Scientist: Which surface does this minibinder cover on its target, a tyrosine-protein phosphatase domain-containing protein from Strongyloidea?

The target is MTMNDCRLPQNLNKNRYRDVCPYDATRVHLVSSPNGDYINANYVNMEIPSSGIVNRYIACQGPLAHTSADHWLMVWEQLCTHIVMLTTTIERGRAKCHQYWPRLHESHEYGRLLVTCIRDRETPNCSYREFAVKDRTVRY

The starting binder is DRTRVLRVINLNPALRKAISEAGGEARAELDAPDGLTIRLAVRRASPTNFVVTLELEDEDGRRRVFVAVVDADDIQLQLLARPRR

Predicted structure:
Amino acid sequence: MTMNDCRLPQNLNKNRYRDVCPYDATRVHLVSSPNGDYINANYVNMEIPSSGIVNRYIACQGPLAHTSADHWLMVWEQLCTHIVMLTTTIERGRAKCHQYWPRLHESHEYGRLLVTCIRDRETPNCSYREFAVKDRTVRY
Amino acid sequence: DRTRVLRVINLNPALRKAISEAGGEARAELDAPDGLTIRLAVRRASPTNFVVTLELEDEDGRRRVFVAVVDADDIQLQLLARPRR
Repeated sequence: MTMNDCRLPQNLNKNRYRDVCPYDATRVHLVSSPNGDYINANYVNMEIPSSGIVNRYIACQGPLAHTSADHWLMVWEQLCTHIVMLTTTIERGRAKCHQYWPRLHESHEYGRLLVTCIRDRETPNCSYREFAVKDRTVRY
Repeated sequence: DRTRVLRVINLNPALRKAISEAGGEARAELDAPDGLTIRLAVRRASPTNFVVTLELEDEDGRRRVFVAVVDADDIQLQLLARPRR
């Protein structure tokens, strides 16, 4: 039940808050990041065997500007299909999450991934966005 | 040369505040163009916890449900749903 990797010198600037760390045992490991394997994110596993409920979540901090590429890489490597964001970019005058996504019809390169916002819909209860994500390093 | 679709749902901050004050539940339902119905529910389950439920129903009626329990004071959380396969 240790949090040593969070505090390694090469990882210090990857954390939004110095005292909010994933446990070493459950943290997500990036496979192909040029910045090392660390991201402030951990697996959330809860087994509910009789219900048909699937508890395959990763919980992570709101990305910083300089960790946004690793965030998208995690999405790609972990085959994530949906993100539920529980914060906005700013709350109570405090930055909570970088805007790590492109605006509608724009494309941005996040490391080797090209991300394009293809749908952006506001409802009274939520914002809903769809992104096309492509690995630009795969060629035939 | 694969392209994947990622869906991102961000709960309205005013609704988060309303859930906290009313002690209740907030829901959103969205239809995606490919026939997927997406239902998000967030409710206060205790003084210290929210329960976040994401339900995905395809056009064949097959449902996948993702549940997370989130600390009520942790407002920086991104929950990434991974498919079973």

Colleague: It covers several strands and the neighbouring helix and loops. The binder's first and sixth strands pair with target strands through backbone hydrogen bonds. All structures and binding changes here are computed from modelled interfaces, not measured.

Scientist: What does P13A+F66M do to the binder?

Colleague: The pair is predicted to boost binding and becomes the template, the design that further substitutions build on. In the first helix, proline only grazes target T88, whereas alanine rests against target N125. In the fifth strand, methionine keeps phenylalanine's contact with target Y57 but loses its backbone hydrogen bond. Neither substitution can be credited alone.

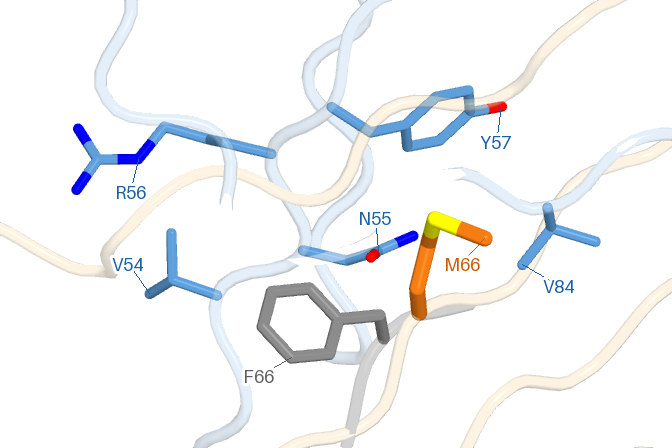
F66M near target Y57 and V84, with the old side chain gray, the new one orange and target residues blue. The close-ups each come from a single predicted structure, whose polar contacts are dashed; only those that persist from model to model count as bonds in the text.

Scientist: And L6I, in the first strand?

Colleague: Predicted binding is about the same, so leucine stays. Isoleucine trades target H82 for V133 but still meets W72, V75 and I83, suggesting that this greasy pocket accepts either shape.

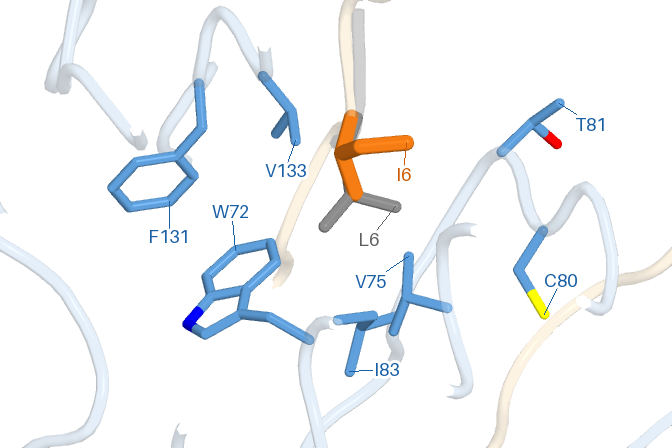
L6I among target W72, V75, I83 and V133.

Scientist: How about I9K, further along that strand?

Colleague: That is predicted to diminish binding, and the template stands. Lysine keeps the backbone pairing and the contacts with target C126 and Y128, but binder R7 loses its hydrogen bond to Y128 and its salt bridge to target E130. A second positive charge may unsettle that arginine.

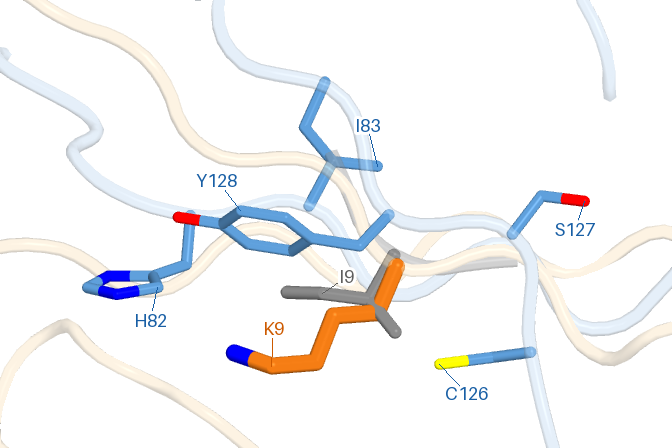
I9K beside target C126 and Y128.

Scientist: What happens with A68I, in the fifth strand?

Colleague: The model predicts diminished binding, so alanine stays. Its methyl group sits against target Y57, while isoleucine only brushes Y57 and M46. The branched side chain probably fits less closely.

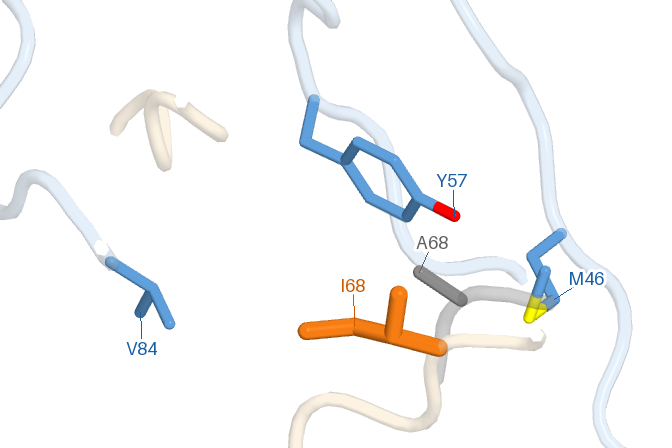
A68I near target M46 and Y57.

Scientist: And A28K+L54R, in the second and fourth strands?

Colleague: Together they are predicted to diminish binding sharply, and both are dropped. Lysine loses alanine's contact with target C126, while arginine lies against target H82 and V84 as leucine does. Burying charge there could be costly, but the trial cannot separate the two substitutions.

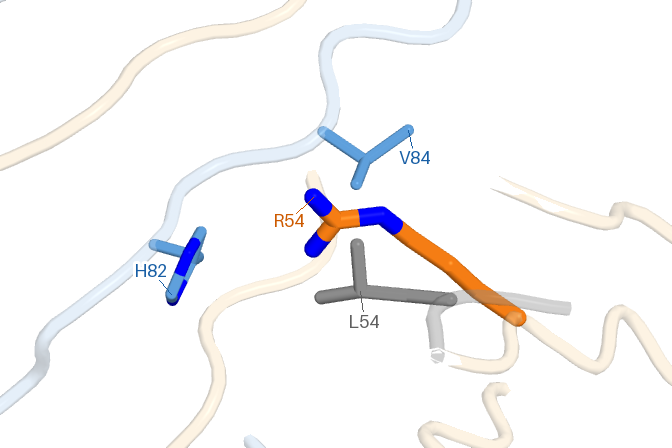
L54R beside target H82 and V84.

Scientist: What about R2Y+N10M?

Colleague: This pair is expected to diminish binding and is set aside. In the opening loop, tyrosine reaches target V138, where arginine makes only glancing contacts. In the first strand, methionine keeps asparagine's contact with target M85 and adds W101. However, binder I9 and L11 lose contact with target Y128 and V84, respectively. Either substitution could be responsible.

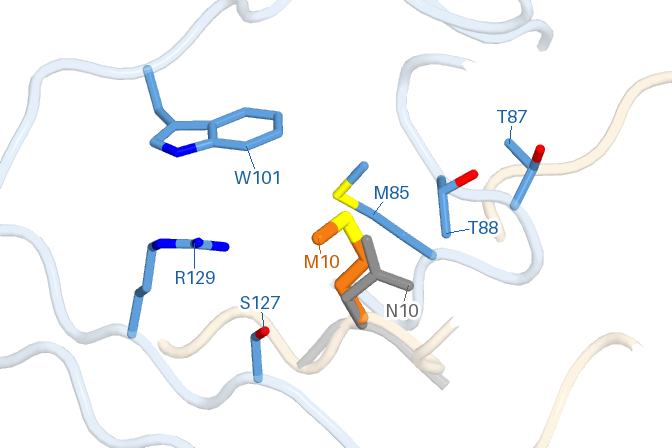
N10M near target M85, W101 and S127.

Scientist: And P83A, just past the sixth strand?

Colleague: It is predicted to boost binding and joins the template. Proline leans against target L79, whereas alanine forms a backbone hydrogen bond with it. Proline has no amide hydrogen to donate, so replacing it plausibly extends the strand pairing.

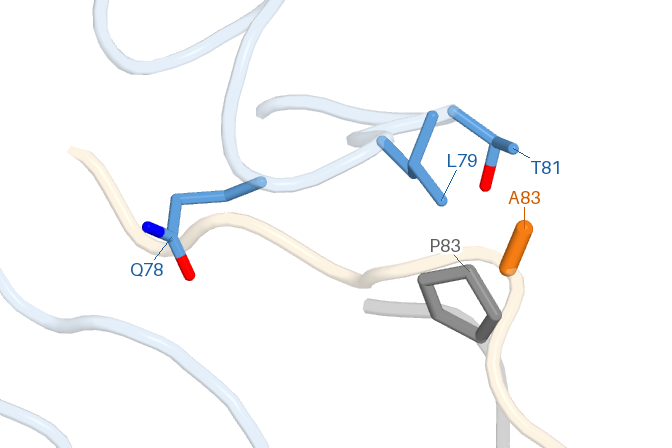
P83A beside target Q78, L79 and T81.

Scientist: What does D74E do, in the loop before that strand?

Colleague: Binding is predicted to hold level, so aspartate stays. It has no steady target partner here. With glutamate, the backbones of binder positions 74 and 75 both bond to target T88, without evident benefit.

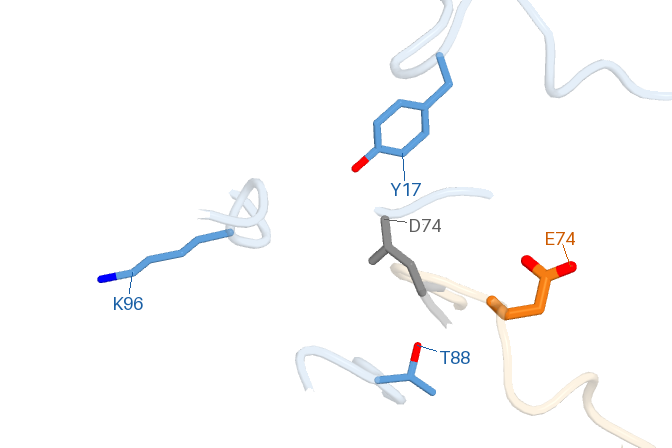
D74E near target Y17, T88 and K96.

Scientist: And L6I on the present template?

Colleague: Again the prediction hardly moves, and leucine remains. Isoleucine gives up target C80 and H82 and reaches V133, with the backbone pairing to F131 intact.

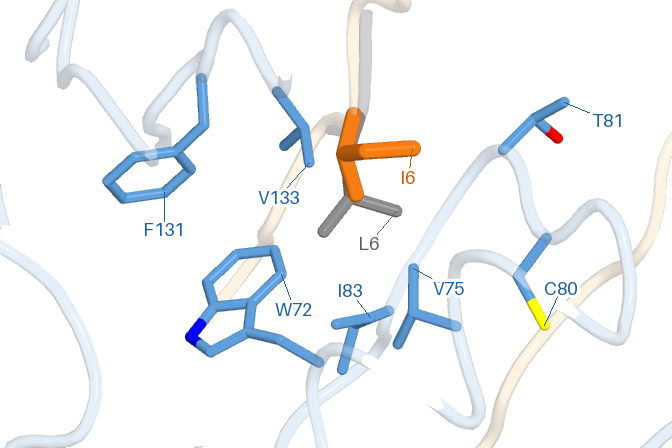
L6I among target V75, C80, F131 and V133.

Scientist: How does Q76L fare, just before the sixth strand?

Colleague: It is predicted to diminish binding greatly and is not kept. Glutamine touches target R16, T87 and C97 and makes a backbone hydrogen bond with G62. Leucine holds no steady contact, and the binder shifts position. This partly polar spot seems to suit an amide better than a hydrocarbon.

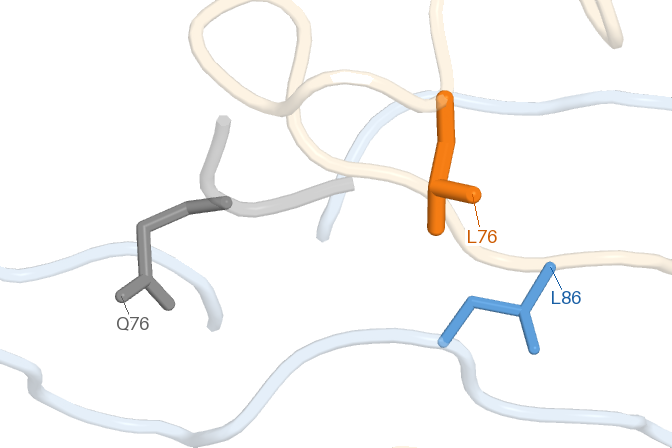
Q76L near target L86, with the old binder laid onto the new pose.

Scientist: And L11I, in the loop after the first strand?

Colleague: No real change in binding is predicted, so the template stands. The side chain moves from target V84 to L86 while the backbone bond to M85 persists, apparently an even hydrophobic exchange.

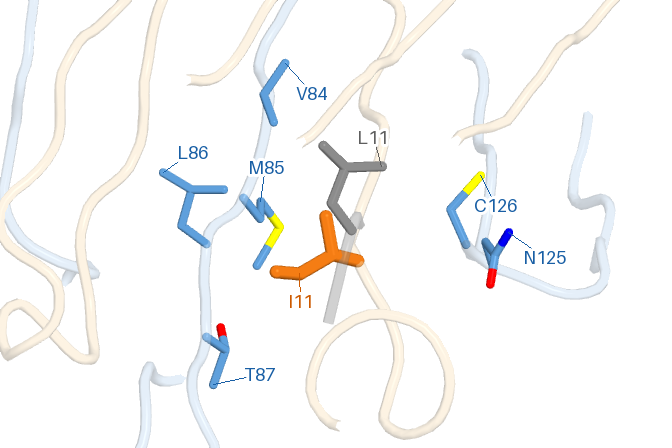
L11I beside target V84, M85 and L86.

Scientist: What about L36H, in the third strand?

Colleague: Predicted binding stays much as it is, and leucine is retained. Histidine turns a faint contact with target H82 into a hydrogen bond, which may only repay the cost of shedding water.

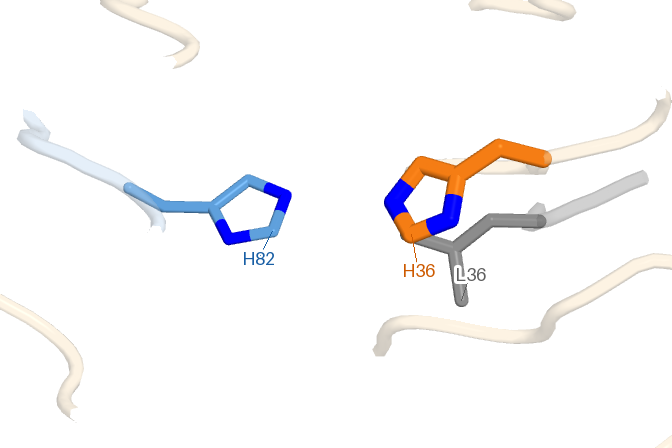
L36H beside target H82.

Scientist: And N10Q, by itself?

Colleague: The prediction is diminished binding, so asparagine stays. Glutamine keeps the contacts with target M85, T87 and S127 and adds a hydrogen bond to R129. Yet binder I9 and L11 lose the same contacts as in the trial with methionine, suggesting that a longer side chain here displaces its neighbours.

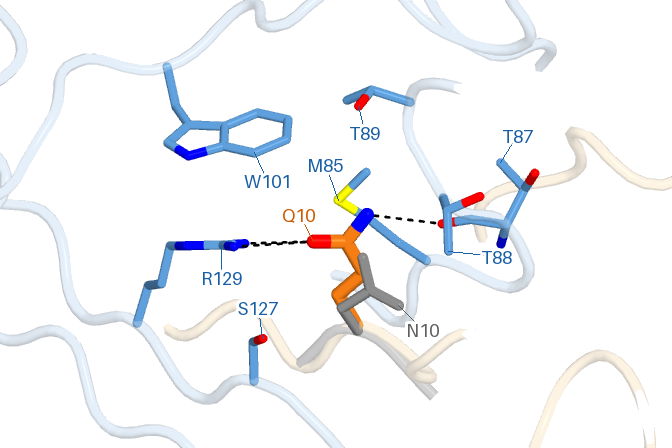
N10Q near target M85, T87, S127 and R129.

Scientist: What does V67T do, in the fifth strand?

Colleague: It is predicted to diminish binding severely, and valine remains. The backbone hydrogen bond to target N55 disappears, and threonine only skims M46. The shapes are similar, so a hydroxyl may be unwelcome here, though the contacts hardly explain so large a loss.

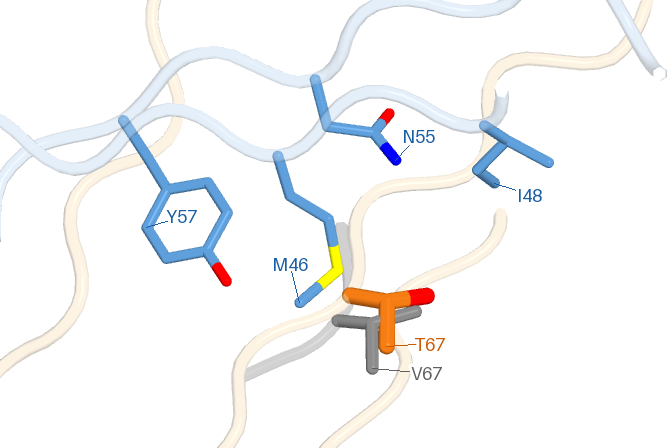
V67T near target M46, I48, N55 and Y57.

Scientist: And L56T, in the fourth strand?

Colleague: The model expects this to diminish binding steeply, so it is dropped. Leucine lies against target H82, while threonine has no steady partner, and binder L80 loses target I58. Threonine is probably too short and polar to fill the space.

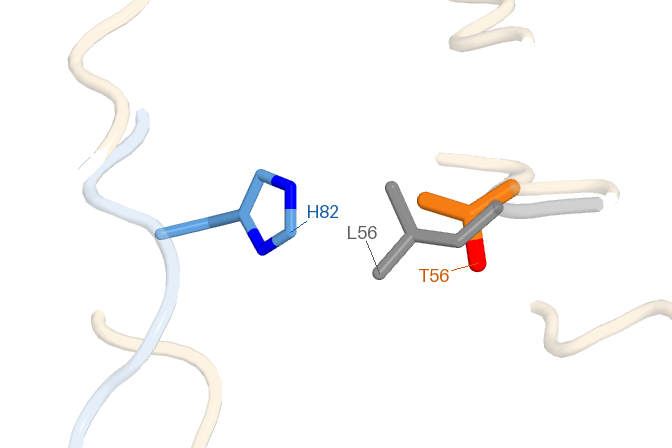
L56T near target H82.

Scientist: How about A68G?

Colleague: Glycine is predicted to diminish binding, leaving the template unchanged. Without the methyl group, the contact with target Y57 fades, and the strand may become more flexible. Taken with isoleucine, this suggests that alanine's size suits the site.

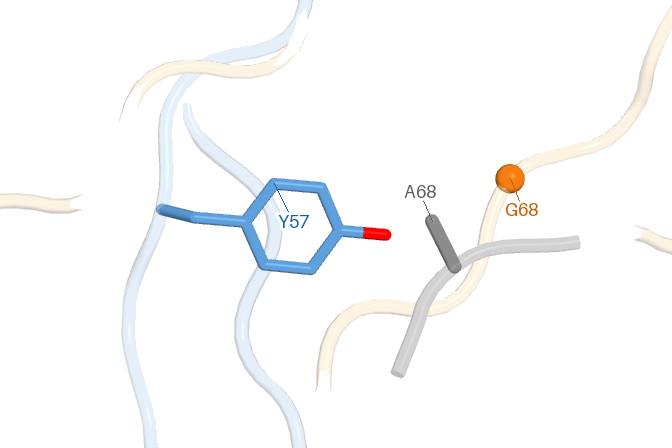
A68G beside target Y57.

Scientist: And L77F, in the sixth strand?

Colleague: Phenylalanine is predicted to boost binding and is carried forward. It keeps leucine's backbone bond to target L86 and reaches V20, probably adding buried hydrophobic surface. Elsewhere, binder N12 gains a hydrogen bond to target E91, while contacts with target C126 are lost.

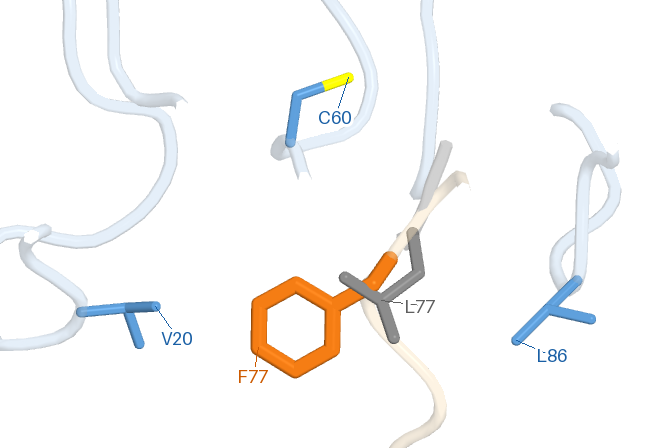
L77F near target V20, C60 and L86.

Scientist: Which design comes out best overall?

Colleague: The one carrying P13A+F66M+L77F+P83A. It is predicted to bind far better than the start, with a confidently modelled interface.

Its sequence is DRTRVLRVINLNAALRKAISEAGGEARAELDAPDGLTIRLAVRRASPTNFVVTLELEDEDGRRRVMVAVVDADDIQFQLLARARR

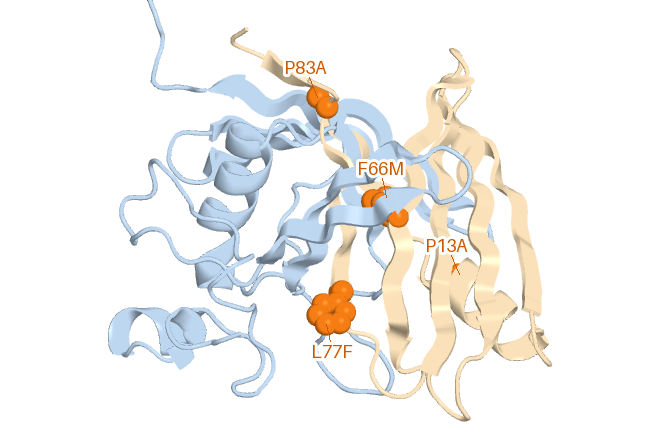
The final complex, with the target pale blue, the binder pale orange and side chains that differ from the start as orange spheres.

Scientist: So what does this target want from a binder?

Colleague: The predictions favor two paired strands, around binder positions 6 to 10 and 77 to 82, with alanine at 83 continuing the backbone bonding. They favor leucine or isoleucine at 6 and 11, isoleucine at 9, valine at 67, and leucine at 56 against target H82. Position 77 benefits from an aromatic ring reaching target V20, while 68 suits alanine against target Y57. Asparagine at 10 and glutamine at 76 are the preferred polar residues. Alanine at 13 and methionine at 66 are supported only together.

The predictions argue against lysine at 9, paired positive charges at 28 and 54, threonine at 56 or 67, leucine at 76, lengthening 10 and resizing 68. An extra hydrogen bond alone is no guarantee of better predicted binding.